Engineer: This site on a DUF4287 domain-containing protein from unclassified Candidatus Cloacimonadota mixes greasy helical surface with glycines, polar side chains and lysines. How does an antibody Fv cover the nonpolar parts while satisfying the polar ones?

The target is: MAKNRIEKATESMIKNLQENTGKSMEEWITILNEQALLRTSDKVNFLKVQHSLGHGYAGLIVYQAKLASAGTEESPEELVTKQFIGKENLKPIYDKILEAVLKFGDDVEIAPRNSYVSLRRNVQFAMLTPATKIRFDIALKLKDVVPDEILEAMPNPGMCTHRISLKTEEDITDQVISWIKAAYERA

The starting design is: VH: QVQLVQSGGGVVQPRRSLRLSCAASGFTFSSFDMHWVRQAPGKGLEWVAVIDMFFGSTYYADSVKGRFTVSRDNSKNTLYLQMNSLRAEDTSVYYCARVNLNLPGAPPNDEPLDTWGQGTLVTVSS VL: QPVLTQPPSASGSPGQRVTISCSGSSSNIGVAGVNWYQQLPGTAPKLLIYSNNNRASGVPDRFSGSKSGTSASLAISGLQSEDEAVYYCAAFDLISSNPIVFGGGTKLTVL

Predicted complex (target, then binder):
Amino acid sequence: MAKNRIEKATESMIKNLQENTGKSMEEWITILNEQALLRTSDKVNFLKVQHSLGHGYAGLIVYQAKLASAGTEESPEELVTKQFIGKENLKPIYDKILEAVLKFGDDVEIAPRNSYVSLRRNVQFAMLTPATKIRFDIALKLKDVVPDEILEAMPNPGMCTHRISLKTEEDITDQVISWIKAAYERA
Amino acid sequence: QVQLVQSGGGVVQPRRSLRLSCAASGFTFSSFDMHWVRQAPGKGLEWVAVIDMFFGSTYYADSVKGRFTVSRDNSKNTLYLQMNSLRAEDTSVYYCARVNLNLPGAPPNDEPLDTWGQGTLVTVSS
Amino acid sequence: QPVLTQPPSASGSPGQRVTISCSGSSSNIGVAGVNWYQQLPGTAPKLLIYSNNNRASGVPDRFSGSKSGTSASLAISGLQSEDEAVYYCAAFDLISSNPIVFGGGTKLTVL
Repeated sequence: MAKNRIEKATESMIKNLQENTGKSMEEWITILNEQALLRTSDKVNFLKVQHSLGHGYAGLIVYQAKLASAGTEESPEELVTKQFIGKENLKPIYDKILEAVLKFGDDVEIAPRNSYVSLRRNVQFAMLTPATKIRFDIALKLKDVVPDEILEAMPNPGMCTHRISLKTEEDITDQVISWIKAAYERA
Repeated sequence: QVQLVQSGGGVVQPRRSLRLSCAASGFTFSSFDMHWVRQAPGKGLEWVAVIDMFFGSTYYADSVKGRFTVSRDNSKNTLYLQMNSLRAEDTSVYYCARVNLNLPGAPPNDEPLDTWGQGTLVTVSS
Repeated sequence: QPVLTQPPSASGSPGQRVTISCSGSSSNIGVAGVNWYQQLPGTAPKLLIYSNNNRASGVPDRFSGSKSGTSASLAISGLQSEDEAVYYCAAFDLISSNPIVFGGGTKLTVL
């Protein structure tokens, strides 16, 4: 009941955020969580200072991140299933990426979270996110790598430094897999 | 008709306390961040404080930090400003105001105060 | 010290166009949307312009706002006697972290 009222009141804000910044709420939550900040006030200030967001939109992102983290006690399968509700067209991209990554070595750990799937070895090397209804994002830890046409540098690098955005299975090229493998090899 | 109606002002001696109230109607109070803004006689507007809709988190201008406390009671649709340790320089008309982040065309780097209360005079004099 | 600077006064005759400037810095106007507020004598402020150039509901189209770099401007064309008011610009400020800082206000007199 209370959750539904806040969600309805914020629907326009979430849409406006994506339209005006080019980043989904899921992307903003990822950006925030990469900072590993503990205090709500520090999280809000990070978004205001580093991303020039107003106070109200910074608060919205922090609140949505807290809601997303509250569901972490679900099974790994439930976490993945929930991420693709309303985004089922992106599931084949996820499945194909996962199939390729599992072939890199027997030391790959798949760690689903509320809003993304962490790919881990000794440390996290990638984050897989159904970012919008039409866009699937692969965030990669590739410190000191020069960006290219598909490998975008993240403006506020945290644990992941670069991002590849995909819309269809056909976007999964050998170059995409090579970038993910490069992140894996560095982990 | 979105409306903010204020009360609680008056004359008070220095180092004393006063609480201002701001009653909201015509909108879902719990879904908006709320602000206090003040205006000293013959002077301009000064931002004082905000309380957010999500956590009830509060932020203050340096001039009032540690002395003023903003709070809200969503069951009563009412915003409060508790002013402690009052000083002569706190003499002002105090306005409550609502931020509307859903105005058409508003990017997320804006804090428009689309609705204001009528103002409440607080005079701090010995 | 982040100060949005406005001229303390402006004037014009009915029918004329006046502009009111607001000068800031890269820590406020340079990165934030600018709001304009009208305060008629003896009343609370009223939102006039938000996000640099969007008119609030009910505001006549003779009011317009613009922003260039670290400066903003409010223009009032077809000046009318009821436009006599104090006008404030506002934006958030990264240095103070205040969600809103105001300019000093410009008193517009209609001659």

Analyst: Heavy-chain Phe54 and Phe55 lie against the helix bearing target Tyr63, CDR-H3 reaches across target Met13 and Tyr57, and both chains gather around target His55. Numbering is sequential along each chain, not by an antibody scheme. All structures and binding changes here come from computation, with no measurement to confirm them.

Engineer: What does heavy-chain P107K do in CDR-H3?

Analyst: This candidate is predicted to bind much more tightly and becomes the working design. Pro107 rests on target Asn20, whereas the lysine only grazes Asn20 and Tyr57. The backbone of heavy-chain Ala106 gains a hydrogen bond to target Asn16, although heavy-chain Asn102 and Glu111 lose some contact. Removing proline may let the loop settle differently, since the lysine itself touches so little.

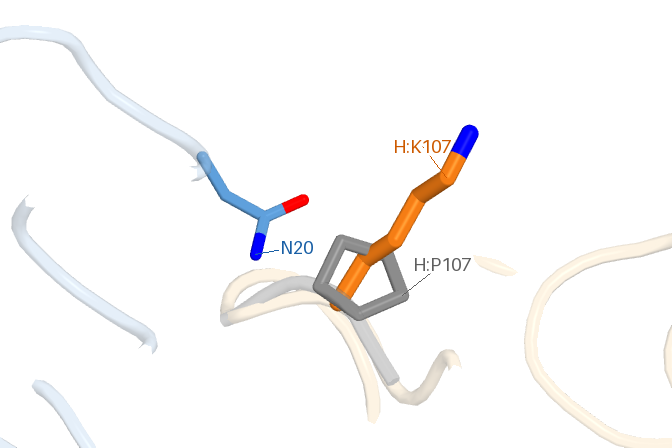
Heavy-chain P107K near target Asn20, with the old side chain gray, the new one orange and the target blue. Here and below, any dashes link polar atoms that lie close in one sampled model; some don't hold up in repeat predictions, and the text doesn't count them.

Engineer: What about heavy-chain P108V with light-chain A32F and P99I?

Analyst: Tighter binding is predicted, so all three enter the working design. Val108 keeps proline's backbone hydrogen bond to target Gly54 and its contacts with Leu17, Asn20 and Tyr57, and adds Leu53. Phe32 reaches target Ser52, where alanine has no steady contact, and Ile99 replaces proline against target His55. Light-chain Phe92 shifts from target Ser52 to Lys48. Fuller nonpolar coverage may help, but this comparison cannot divide the credit.

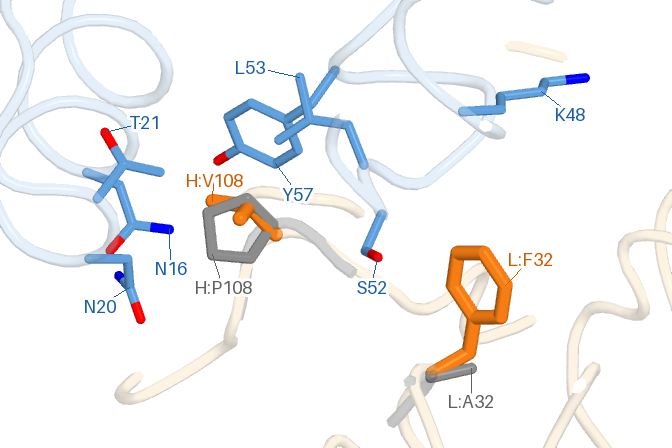
Heavy-chain P108V and light-chain A32F, with target Asn20, Ser52, Leu53 and Tyr57.

Engineer: And heavy-chain F55S, L101F and A106S?

Analyst: The candidate is predicted to bind more weakly, and the working design stands. Serine gives up the hold of Phe55 on target Thr40, Val62 and Tyr63. Phe101 covers the same target residues as leucine, Met13, Gly56 and Tyr57, but loses the backbone hydrogen bond to Tyr57. Ser106 keeps the bond to target Asn16, so the other two edits are likelier causes.

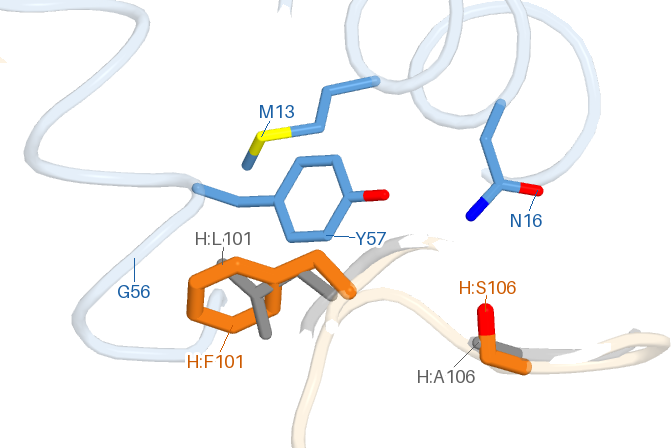
Heavy-chain L101F and A106S, with target Met13, Asn16, Gly56 and Tyr57.

Engineer: How do heavy-chain F54M, L101Y and V108I fare?

Analyst: Predicted binding is weaker, so none is kept. Met54 still meets target Leu60 and Tyr63 but misses Gly59, whose exposed backbone may suit a flat ring. Tyr101 trades the hydrogen bond with target Tyr57 for one to the backbone of Gly56, and heavy-chain Glu111 loses its own bond there. Ile108 adds target Thr21, without a net gain for the set.

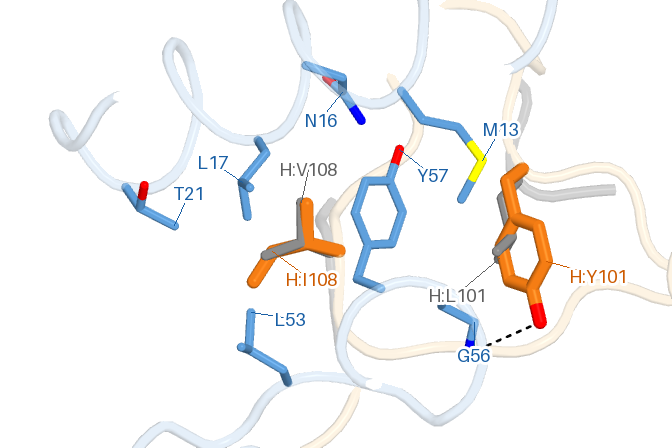
Heavy-chain V108I and L101Y, with target Met13, Thr21, Gly56 and Tyr57.

Engineer: Take heavy-chain F55N and A106V with light-chain F92M.

Analyst: These are predicted to bind far more weakly and are left behind. The complex has no reliable arrangement, so new contacts cannot be described. In the working design, Phe55 covers target Val62 and Tyr63, the Ala106 backbone bonds to target Asn16, and Phe92 touches target Lys48. A polar amide seems a poor substitute on that first patch, though the edits are not separated.

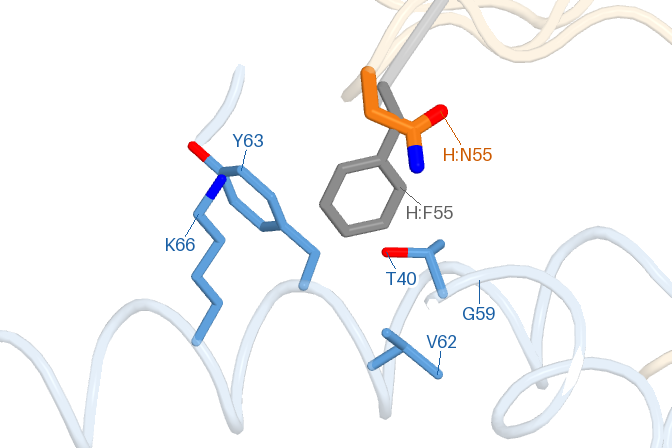
Heavy-chain F55N laid onto the earlier design's pose, with target Thr40, Val62 and Tyr63.

Engineer: What happens with heavy-chain T28Y, F54L and F55N?

Analyst: Much weaker binding is expected, with an uncertain pose, and the working design is unchanged. Thr28 in CDR-H1 normally lies against target Arg5, while the neighboring phenylalanines share target Tyr63. Removing both rings plausibly strips away much of the hydrophobic grip on that helix, but Tyr28 could also contribute.

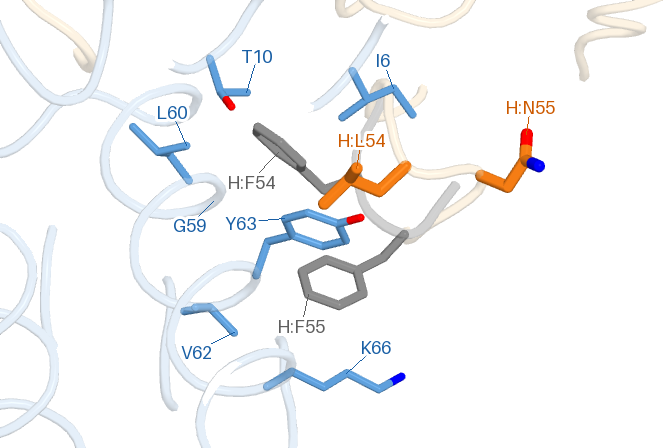
Heavy-chain F54L and F55N laid onto the earlier design's pose, with target Gly59, Leu60, Val62 and Tyr63.

Engineer: Consider heavy-chain Y59S and E111G with light-chain F32Y.

Analyst: This set is also predicted to bind far more weakly and is dropped. No dependable pose emerges. Tyr59 and Glu111 both flank target His55 in the working design, and the glutamate hydrogen-bonds to the backbone of target His55 and Gly56. Serine is much shorter than tyrosine, and glycine has no carboxylate to offer. The effect of adding a hydroxyl to Phe32, beside target Ser52, is unresolved.

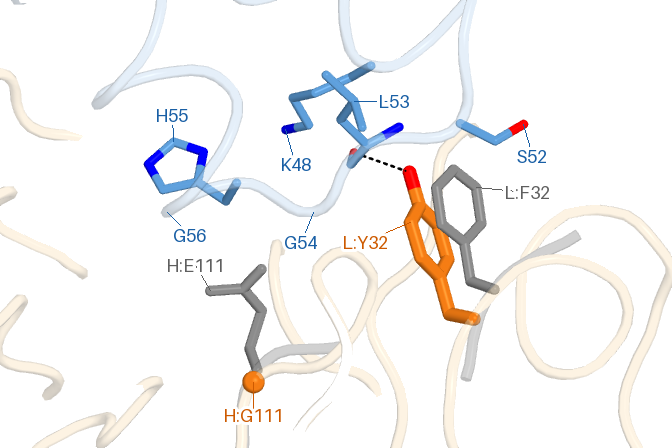
Light-chain F32Y and heavy-chain E111G, with target Ser52, Gly54, His55 and Gly56.

Engineer: What does light-chain D93E do alone, in CDR-L3?

Analyst: It is predicted to bind more weakly, so Asp93 stays. Neither acid touches the target steadily. Light-chain Ile99 loses target His55, while heavy-chain Asp52 gains a hydrogen bond to it and light-chain Leu94 meets target Lys48. The effect looks indirect, and these contacts do not clearly explain it.

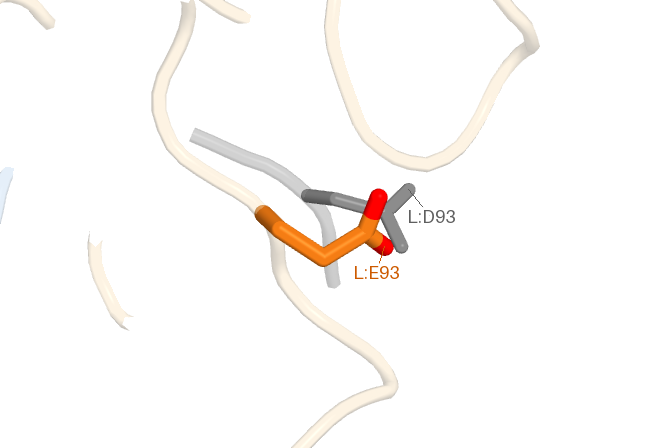
Light-chain D93E, with the old binder laid onto the new pose and no target residue close enough to draw.

Engineer: How about heavy-chain S30D and S31N with light-chain L94Y?

Analyst: Predicted binding is much weaker, and the candidate is set aside without a trustworthy pose. Both serines brush target Ile6, Ser31 also skims target Arg5, and Leu94 rests on target Val49. A charge beside isoleucine or a bulkier ring against valine might fit poorly, but the cause is unknown.

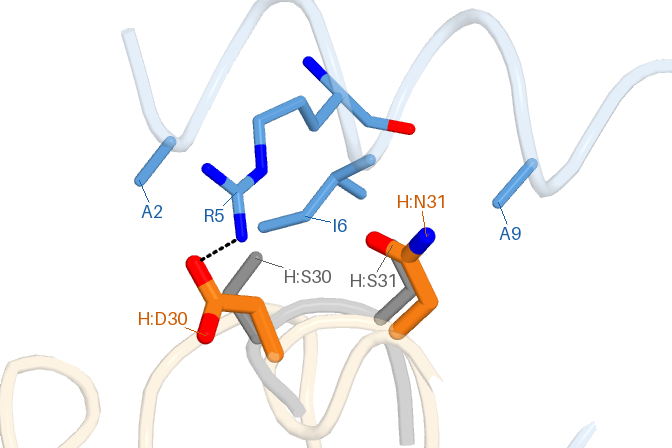
Heavy-chain S30D and S31N, with target Ala2, Arg5, Ile6 and Ala9.

Engineer: And heavy-chain Y59R by itself?

Analyst: That single edit is predicted to bind far more weakly, so tyrosine remains. Its ring lies against target His55, whereas the arginine candidate cannot be placed with confidence. Together with the Y59S candidate, this suggests that the histidine favors an aromatic neighbor here.

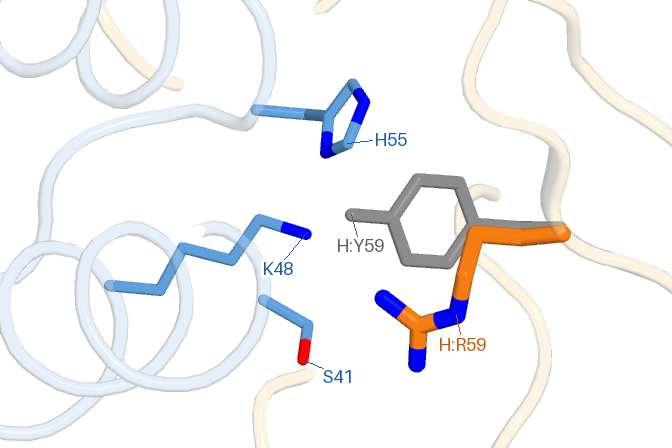
Heavy-chain Y59R laid onto the earlier design's pose, with target Ser41, Lys48 and His55.

Engineer: What comes of heavy-chain G56D with light-chain F92G and D93E?

Analyst: The combination is predicted to bind more tightly and becomes the working design. Position 56 has no steady target contact before or after. Gly92 gives up target Lys48, which Glu93 now grazes and light-chain Leu94 leans against. Light-chain Phe32 moves from target Ser52 to Gly54, and heavy-chain Phe55 gains target Lys66. Glycine may leave room for the light-chain loops to resettle. Since D93E alone is predicted to weaken binding, any benefit from it would depend on context.

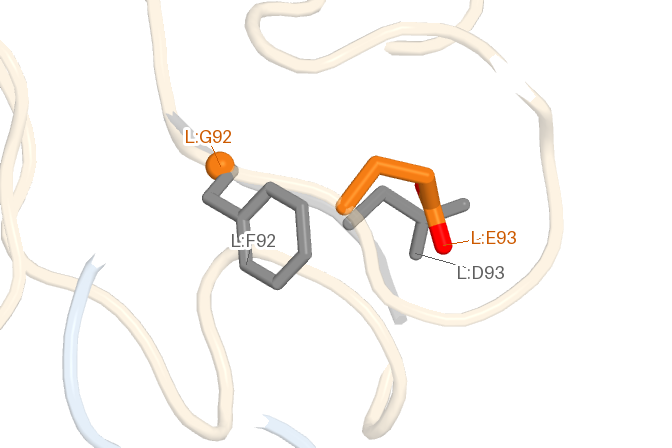
Light-chain F92G and D93E, with the old binder laid onto the new pose and no target residue close enough to draw.

Engineer: What about heavy-chain F54I and L101A with light-chain E93D?

Analyst: They are predicted to bind much more weakly and are not adopted. Their pose is too doubtful to read. In the working design, Phe54 spans target Thr10, Gly59, Leu60 and Tyr63, and Leu101 covers target Met13, Gly56 and Tyr57. Smaller side chains probably leave gaps at both patches, while shortening Glu93 may remove its light touch on target Lys48.

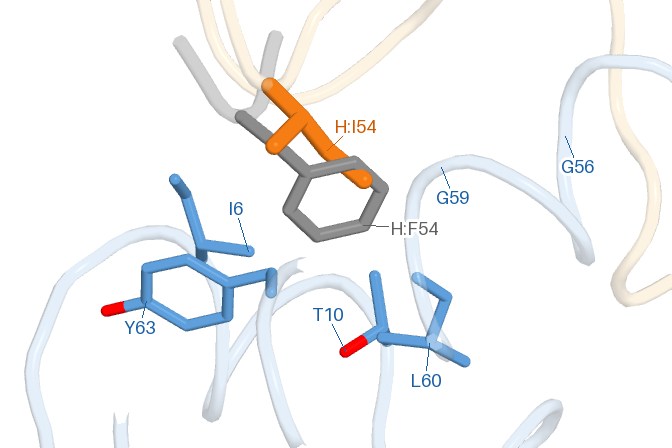
Heavy-chain F54I, with target Thr10, Gly59, Leu60 and Tyr63.

Engineer: How do heavy-chain A106K and V108P with light-chain I99K compare?

Analyst: Weaker binding is predicted, so the working design holds. Lys106 loses the backbone hydrogen bond to target Asn16 and only skims Asn20 and Tyr57. Pro108 keeps the bond to target Gly54 but lets go of Leu17. Lys99 gives up isoleucine's contact with target His55 and sits near target Lys48, where like charges may repel.

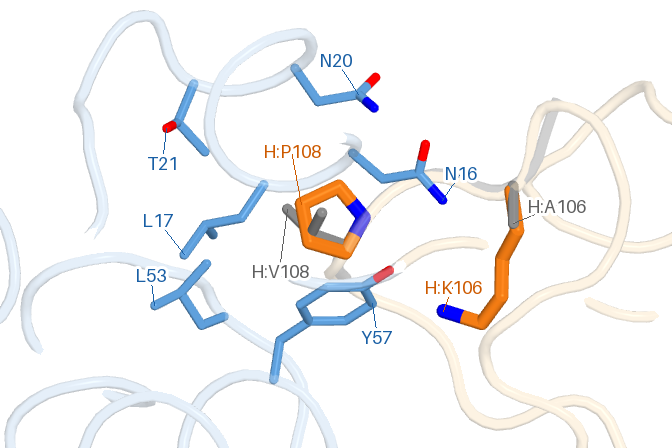
Heavy-chain V108P and A106K, with target Asn16, Leu17, Asn20 and Tyr57.

Engineer: What does light-chain F32A do in CDR-L1?

Analyst: The candidate is predicted to bind more weakly, and phenylalanine stays. Alanine loses the ring's contact with target Gly54, and heavy-chain Phe55 also slips from target Lys66. This edit isolates a contribution from Phe32, probably through its reach to the target loop.

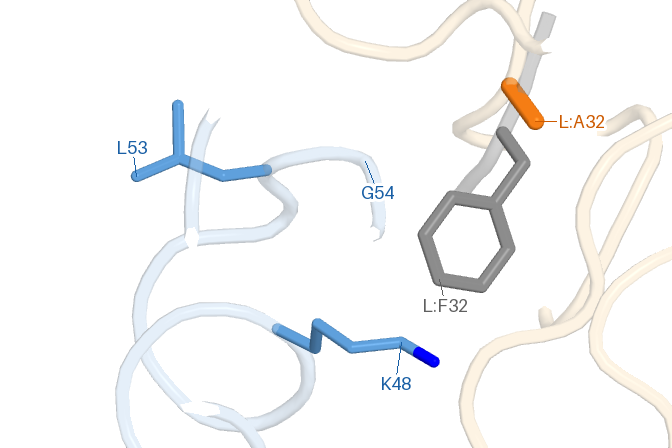
Light-chain F32A, with target Lys48, Leu53 and Gly54.

Engineer: Which design is best overall?

Analyst: It carries heavy-chain G56D, P107K and P108V with light-chain A32F, F92G, D93E and P99I. It has a confidently modelled interface and is predicted to bind far more tightly than the start.

Its sequence is: VH: QVQLVQSGGGVVQPRRSLRLSCAASGFTFSSFDMHWVRQAPGKGLEWVAVIDMFFDSTYYADSVKGRFTVSRDNSKNTLYLQMNSLRAEDTSVYYCARVNLNLPGAKVNDEPLDTWGQGTLVTVSS VL: QPVLTQPPSASGSPGQRVTISCSGSSSNIGVFGVNWYQQLPGTAPKLLIYSNNNRASGVPDRFSGSKSGTSASLAISGLQSEDEAVYYCAAGELISSNIIVFGGGTKLTVL

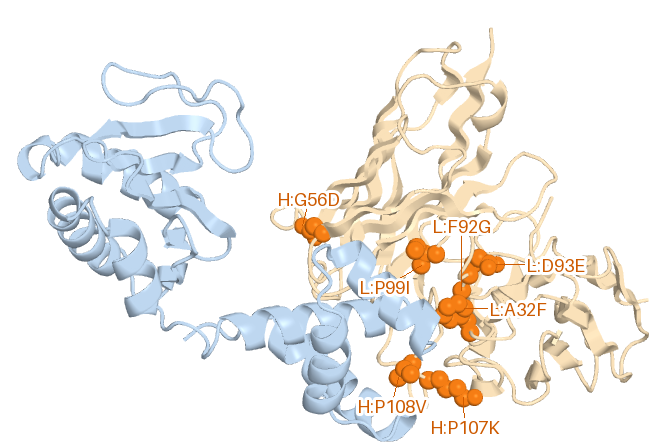
The whole final complex, with the target pale blue, the binder pale orange and side chains that differ from the start as orange spheres.

Engineer: What does this target want from a binder?

Analyst: The predictions favor aromatic rings at heavy-chain 54 and 55 around target Tyr63, at heavy-chain 59 beside target His55, and at light-chain 32 over target Gly54. They favor aliphatic side chains at heavy-chain 101 and 108 around target Tyr57, and at light-chain 94 and 99 against target Val49 and His55. Heavy-chain Glu111 and the backbones of heavy-chain 106 and 108 supply hydrogen bonds worth preserving, and lysine is preferred to proline at heavy-chain 107.

The evidence is firmest for heavy-chain 59 and 107 and light-chain 32, because the other preferences rest on grouped edits. The predictions argue against shrinking the aromatic anchors or making them polar, replacing heavy-chain Leu101 with a ring or alanine, and putting positive charge near target Lys48.